# Shaping a minibinder for YbaZ

The target is the O(6)-alkylguanine repair protein YbaZ from Stigmatella, or possibly one domain of it. The site is a helical patch bordered by loops, which a 64-residue minibinder meets with its first and third helices.

Target sequence: MPVTPPLPFSEAVRRAVRAIPRGQVRSYAQVALYAGKPGAARGVGRELKTLEGVPWWRVIRSDGTLAPAVAPEQARRLKAEGVQVKRSGEHFRVQT

Starting binder: GPSPEEREFRRLDRLFRRYERRVRRLARRRGMSLREAFRRIERADGSAELRVVVEAFRARLAAL

At the start, binder F9, L12 and F16 in helix 1 lie across target A29, Q30, A32 and L33. From helix 3, binder V52, E55 and A56 cover target Q30, L33 and Y34.

All structures and binding outcomes here are predictions, untested by experiment. Each round alters the parent, meaning the best design so far, and a change carries forward only if it improves on that parent.

## Round 1: A63Q

Is A63Q a good idea or a bad idea for binding? Neither, really: predicted binding holds steady. Binder A63, at the end of helix 3, only grazes target T4, and glutamine finds no lasting partner. The hydrogen bond from binder E55 to target Y34 disappears at no evident cost.

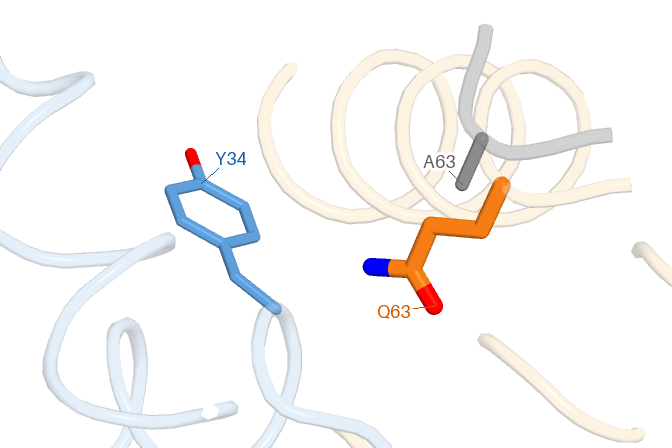
A63Q is shown with target Y34, the old side chain in gray, the new one in orange and the target in blue. These views use one predicted model apiece and draw its polar contacts as dashes; the description keeps to bonds found in a majority of the models.

## Round 2: E5L

Would E5L compromise the binder's hold on the target? Yes, the predicted hold weakens severely. Binder E5, early in helix 1, brushes target Y28, A29, A41, R61 and S62, whereas the leucine variant has no reliable placement. Glutamate may suit the polar surroundings of target R61 and S62 better than a greasy side chain does.

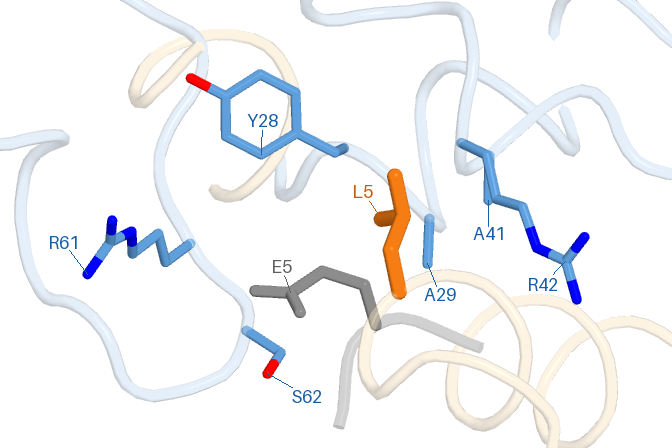
E5L is overlaid on the parent's pose near target Y28, A29, A41, R42, R61 and S62.

## Round 3: A56E and A63R

Would a variant with A56E and A63R bind less well than the parent? Yes, it is predicted to bind far less well. Binder A56 nestles against target L33 and Y34, while binder A63 is peripheral, and the variant no longer docks convincingly. Forcing a larger, charged group into the snug position 56 is a plausible cause, though the changes are not separated.

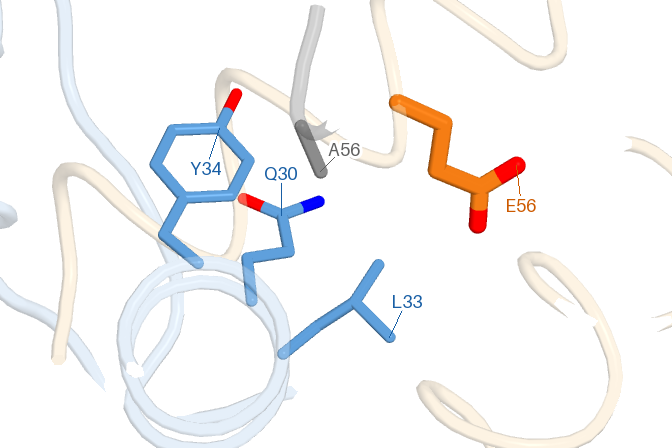
A56E is overlaid on the parent's pose beside target Q30, L33 and Y34.

## Round 4: E6L and E8I

Are E6L and E8I expected to enhance or reduce affinity? They are expected to reduce it sharply. In helix 1, binder E6 has no steady partner, but E8 hydrogen-bonds to target S27 and rests on target A29. Isoleucine cannot make that side-chain bond, yet either change could explain why the variant lacks a dependable pose.

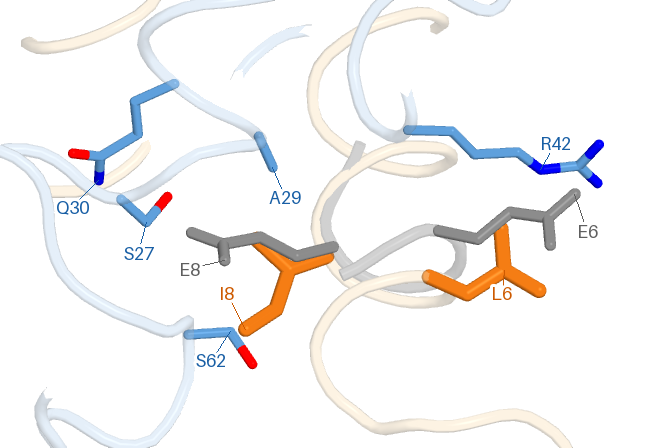
E6L and E8I are overlaid on the parent's pose with target S27, A29, Q30, R42 and S62.

## Round 5: L12I

What about L12I: good idea or bad? Bad idea, as predicted binding plunges. Binder L12 sits against target A29 and Q30, and with isoleucine the docking becomes uncertain. The residues are equal in size, so the likely issue is shape: isoleucine branches right beside the backbone.

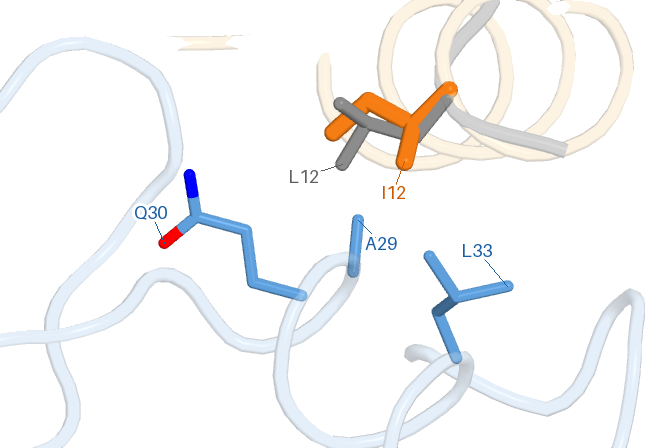
L12I is shown with target A29, Q30 and L33.

## Round 6: E6W

Is E6W likely to loosen the binder's grip? Yes, the modelled grip suffers badly. Binder E6 makes no lasting contact in this parent, yet the tryptophan variant cannot be placed with confidence. The contacts do not explain this result.

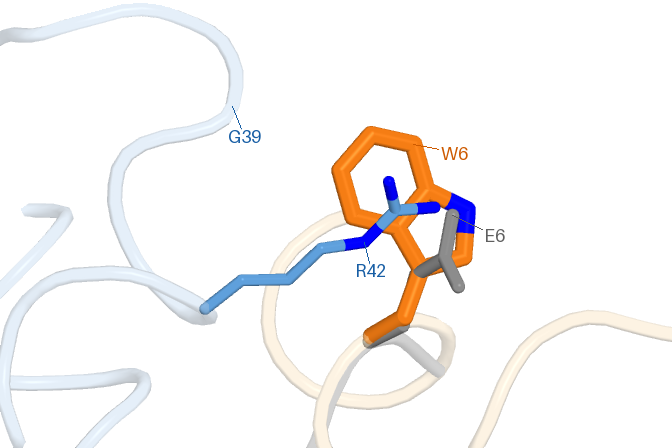
E6W is overlaid on the parent's pose near target G39 and R42.

## Round 7: F16M

Would the F16M variant bind less well than the parent? No, it is predicted to bind about as well. Methionine leans on target L33 just as phenylalanine does, suggesting that either hydrophobic side chain serves. Elsewhere, binder E8 gains a hydrogen bond to target Q30, and target Y34 gains contact with binder A59 while losing its bond to binder E55. The parent keeps F16.

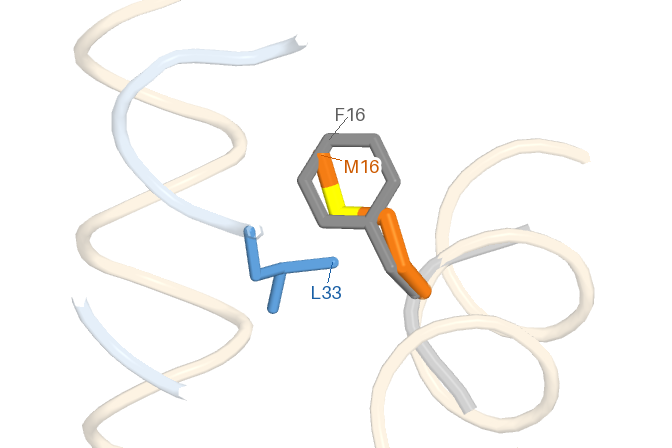
F16M is shown with target L33.

## Round 8: L12V

Should we expect L12V to raise or lower affinity? Expect it to fall steeply. Leucine's fit against target A29 and Q30 gives way to an unsettled pose. Valine is shorter, branches early like isoleucine and is less comfortable in a helix, any of which may contribute.

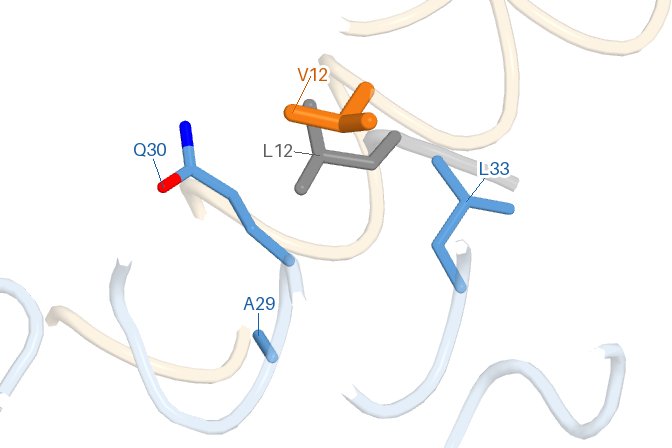
L12V is shown with target A29, Q30 and L33.

## Round 9: F9D and F16W

Are F9D and F16W a good idea or a bad one? A good one: predicted affinity rises, and this variant becomes the parent.

Binder F9 lies on target A29, A32 and L33. Aspartate keeps the contact with target A29 and hydrogen-bonds to the backbone of target G39 and A41, a natural role for a small carboxylate facing backbone NH groups. Binder W16 retains target L33 and, with its larger ring system, also reaches target P38.

Elsewhere, the backbone of binder P4 bonds to target S62 and binder D13 meets target P38, while binder R60 loses its bond to the backbone of target L33. Both changes look useful, but neither can take the credit alone.

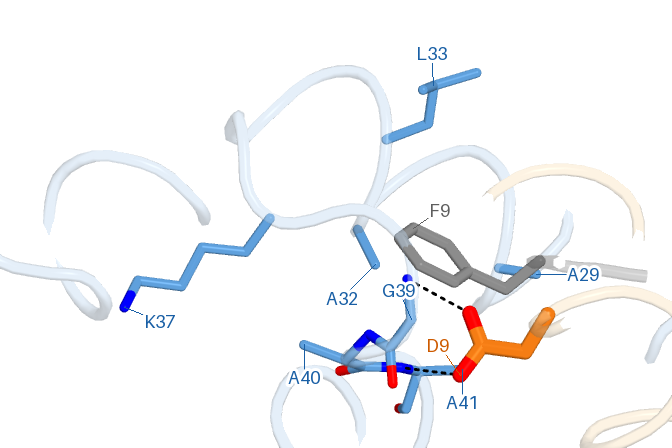
F9D is shown with target A29, A32, L33, K37, G39, A40 and A41.

## Round 10: A59F

Would A59F compromise the hold on the target? Unlikely: the predicted hold tightens greatly, and the change carries forward. Binder A59 in helix 3 has no steady contact, whereas phenylalanine reaches target R15, A16, A19 and Y34. The ring probably fills unused space among these side chains. Binder E5 also gains a hydrogen bond to the backbone of target A29, while binder E55 stops packing against target Y34.

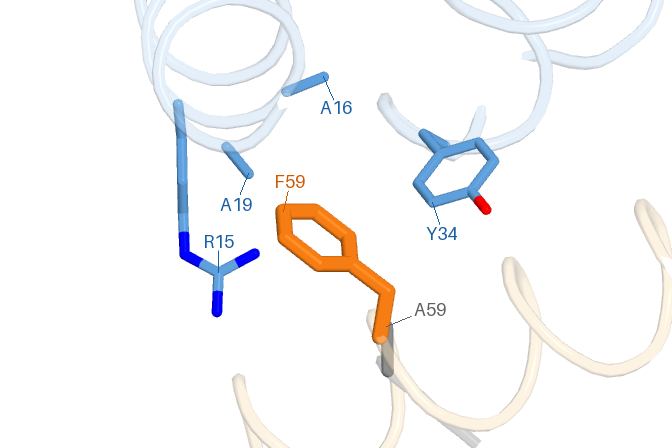
A59F is shown with target R15, A16, A19 and Y34.

## Round 11: L64P

Would the L64P variant bind more weakly than the parent? No, computed binding is about the same, so L64 stays. Neither residue engages the target steadily here, although binder R60 gains contact with target Y34. At the very end of the chain, proline presumably has little helix to disrupt.

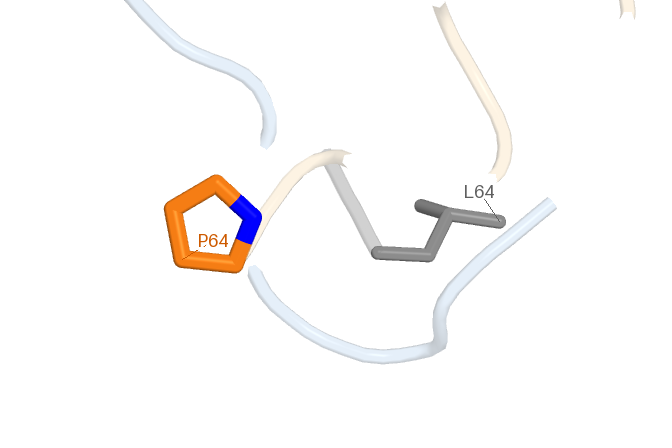
L64P is shown with the parent overlaid on the new pose and no target residue close enough to draw.

## Round 12: L12M

Is L12M expected to enhance or reduce affinity? It is expected to reduce it greatly. Where leucine presses against target A29 and Q30, methionine only skims target A29 and L33, and binder E5 loses its bond to the backbone of target A29. Methionine is unbranched, so early branching cannot explain every loss here. The site seems to need leucine's particular shape.

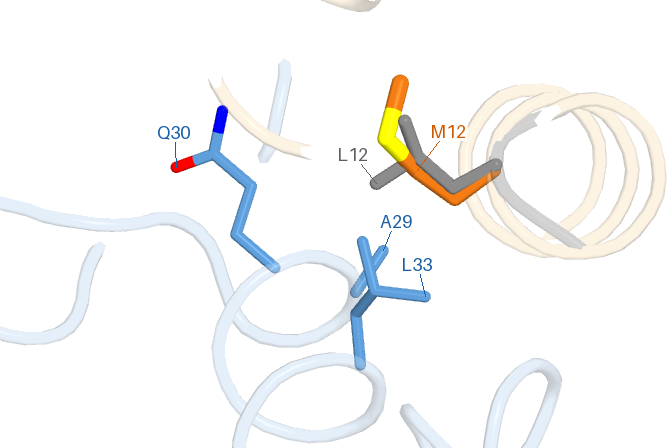
L12M is shown with target A29, Q30 and L33.

## Round 13: E8S and F59L

How about E8S with F59L: good idea or bad? Bad idea, with a large drop in predicted binding. Binder E8 now rests on target A29 and S62, but serine scarcely reaches the latter. Binder L59 keeps target Y34 and gives up target R15, A16 and A19. Binder E5 again loses its backbone partner, and new contacts from binder E5, D13 and V52 do not compensate. Both smaller side chains cover less surface, so both may share the blame.

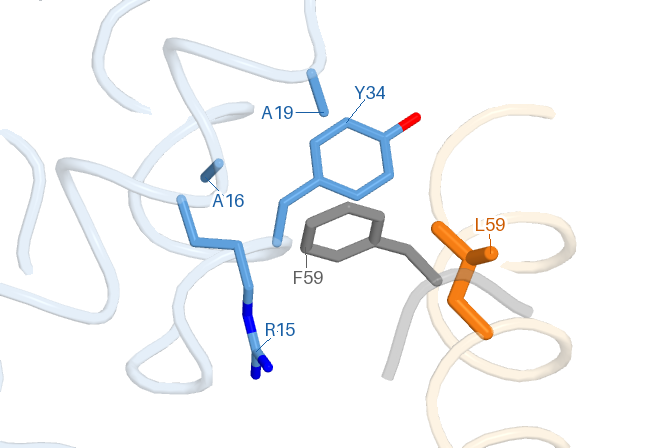
F59L is shown with target R15, A16, A19 and Y34.

## Round 14: L12G and E55R

Would L12G and E55R undermine the binder's hold? Yes, the predicted hold is far weaker, and no trustworthy pose emerges. Glycine removes the side chain lying on target A29 and Q30, while arginine reverses the charge of binder E55, a hydrogen-bond partner of target Y34. Earlier rounds make L12G a strong suspect without clearing E55R.

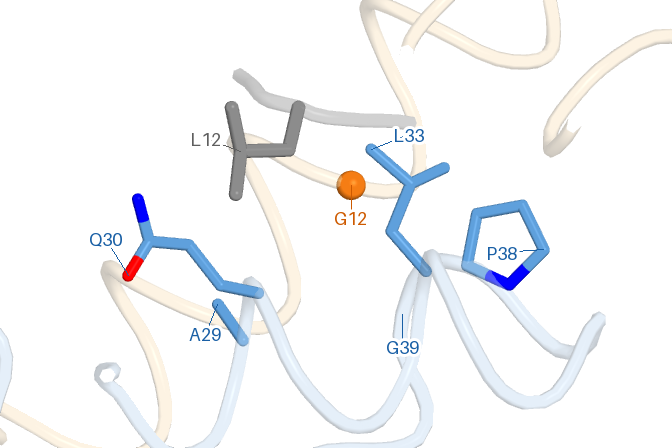
L12G is shown with target A29, Q30, L33, P38 and G39.

## Round 15: E8A

Would the E8A variant bind less well than the parent? Yes, it is predicted to bind less well. Glutamate lies firmly against target A29 and S62, which alanine merely brushes, and binder E55 loses its bond to target Y34. Position 8 may need glutamate's combination of reach and polarity.

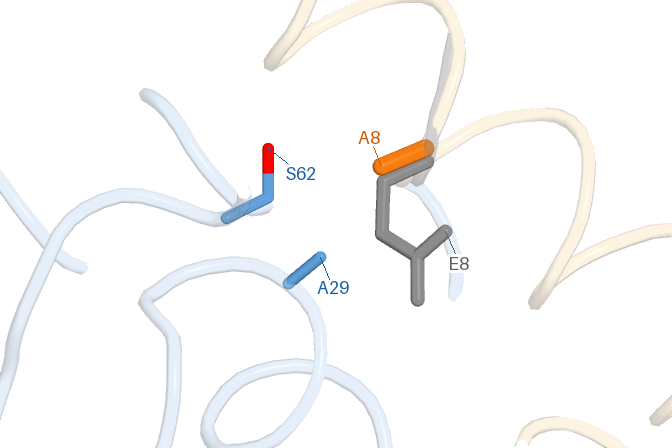
E8A is shown with target A29 and S62.

## Round 16: R60Q

Should R60Q enhance or reduce affinity? It is expected to enhance it, and the variant becomes the parent. Binder R60 in helix 3 rests only on target G36. Glutamine keeps that contact, adds target V3 and T4, and hydrogen-bonds to target T4 and the backbone of target Y34. Its neutral amide can both donate and accept hydrogen bonds, which may help the target's N-terminal tail settle alongside. Binder F57 and L61 also meet target V3, and binder V52 reaches target L33.

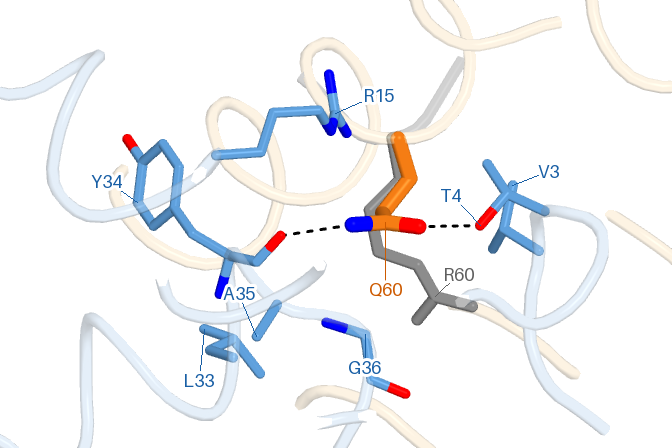
R60Q is shown with target V3, T4, R15, L33, Y34, A35 and G36.

## Round 17: R30E

Is R30E a good or a bad idea for binding? Neither: predicted binding hardly moves, and the parent stays. Binder position 30, in helix 1, has no lasting target contact with either residue, which probably explains why reversing its charge matters so little.

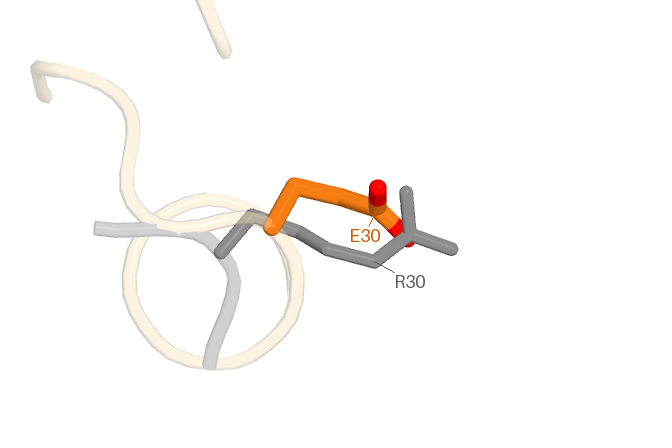
R30E is shown with no target residue close enough to draw.

## F9D, F16W, A59F and R60Q together

The best design comes from round 16 and carries these four changes. Its interface is confidently modelled, and it is predicted to bind far better than the start.

Final binder: GPSPEEREDRRLDRLWRRYERRVRRLARRRGMSLREAFRRIERADGSAELRVVVEAFRFQLAAL

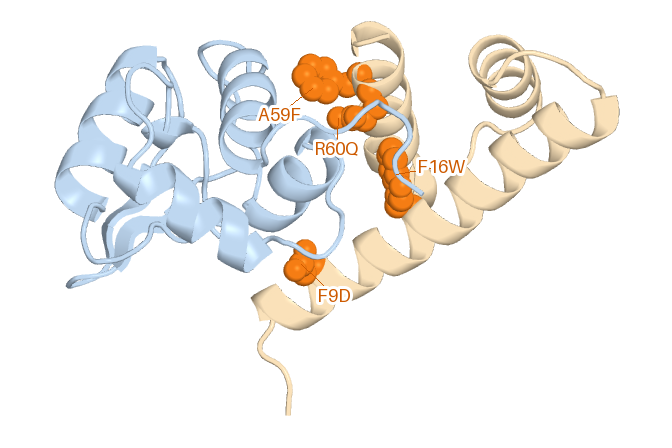
The whole final complex shows the target in pale blue and the binder in pale orange, with side chains that differ from the start as orange spheres.

## What this target wants from a binder

On binder helix 1, the predictions favor leucine at position 12 against target A29 and Q30. They also favor the pairing of aspartate at 9, bonding to the backbone of target G39 and A41, with tryptophan at 16 over target V3, L33 and P38. The nearby glutamates are worth keeping: in the final model, binder E5 and E8 engage target S62, and binder E6 forms a salt bridge with target R42.

On binder helix 3, the predictions favor an aromatic ring at 59 against target R15, A16, A19 and Y34, and glutamine at 60 to link target T4 with the backbone of target Y34. A small residue probably suits binder position 56, close against target L33 and Y34.

The predictions argue against replacing binder L12 even with a close relative, putting hydrophobic residues in place of the early glutamates, or trimming E8. Shrinking F59, charging position 56 and reversing the charge of E55 also look risky, though each is seen only alongside another change. The single changes tried at binder positions 30, 63 and 64 make little predicted difference, so effort is better spent on the side chains that fit closely against the target's helical patch and its bordering loops.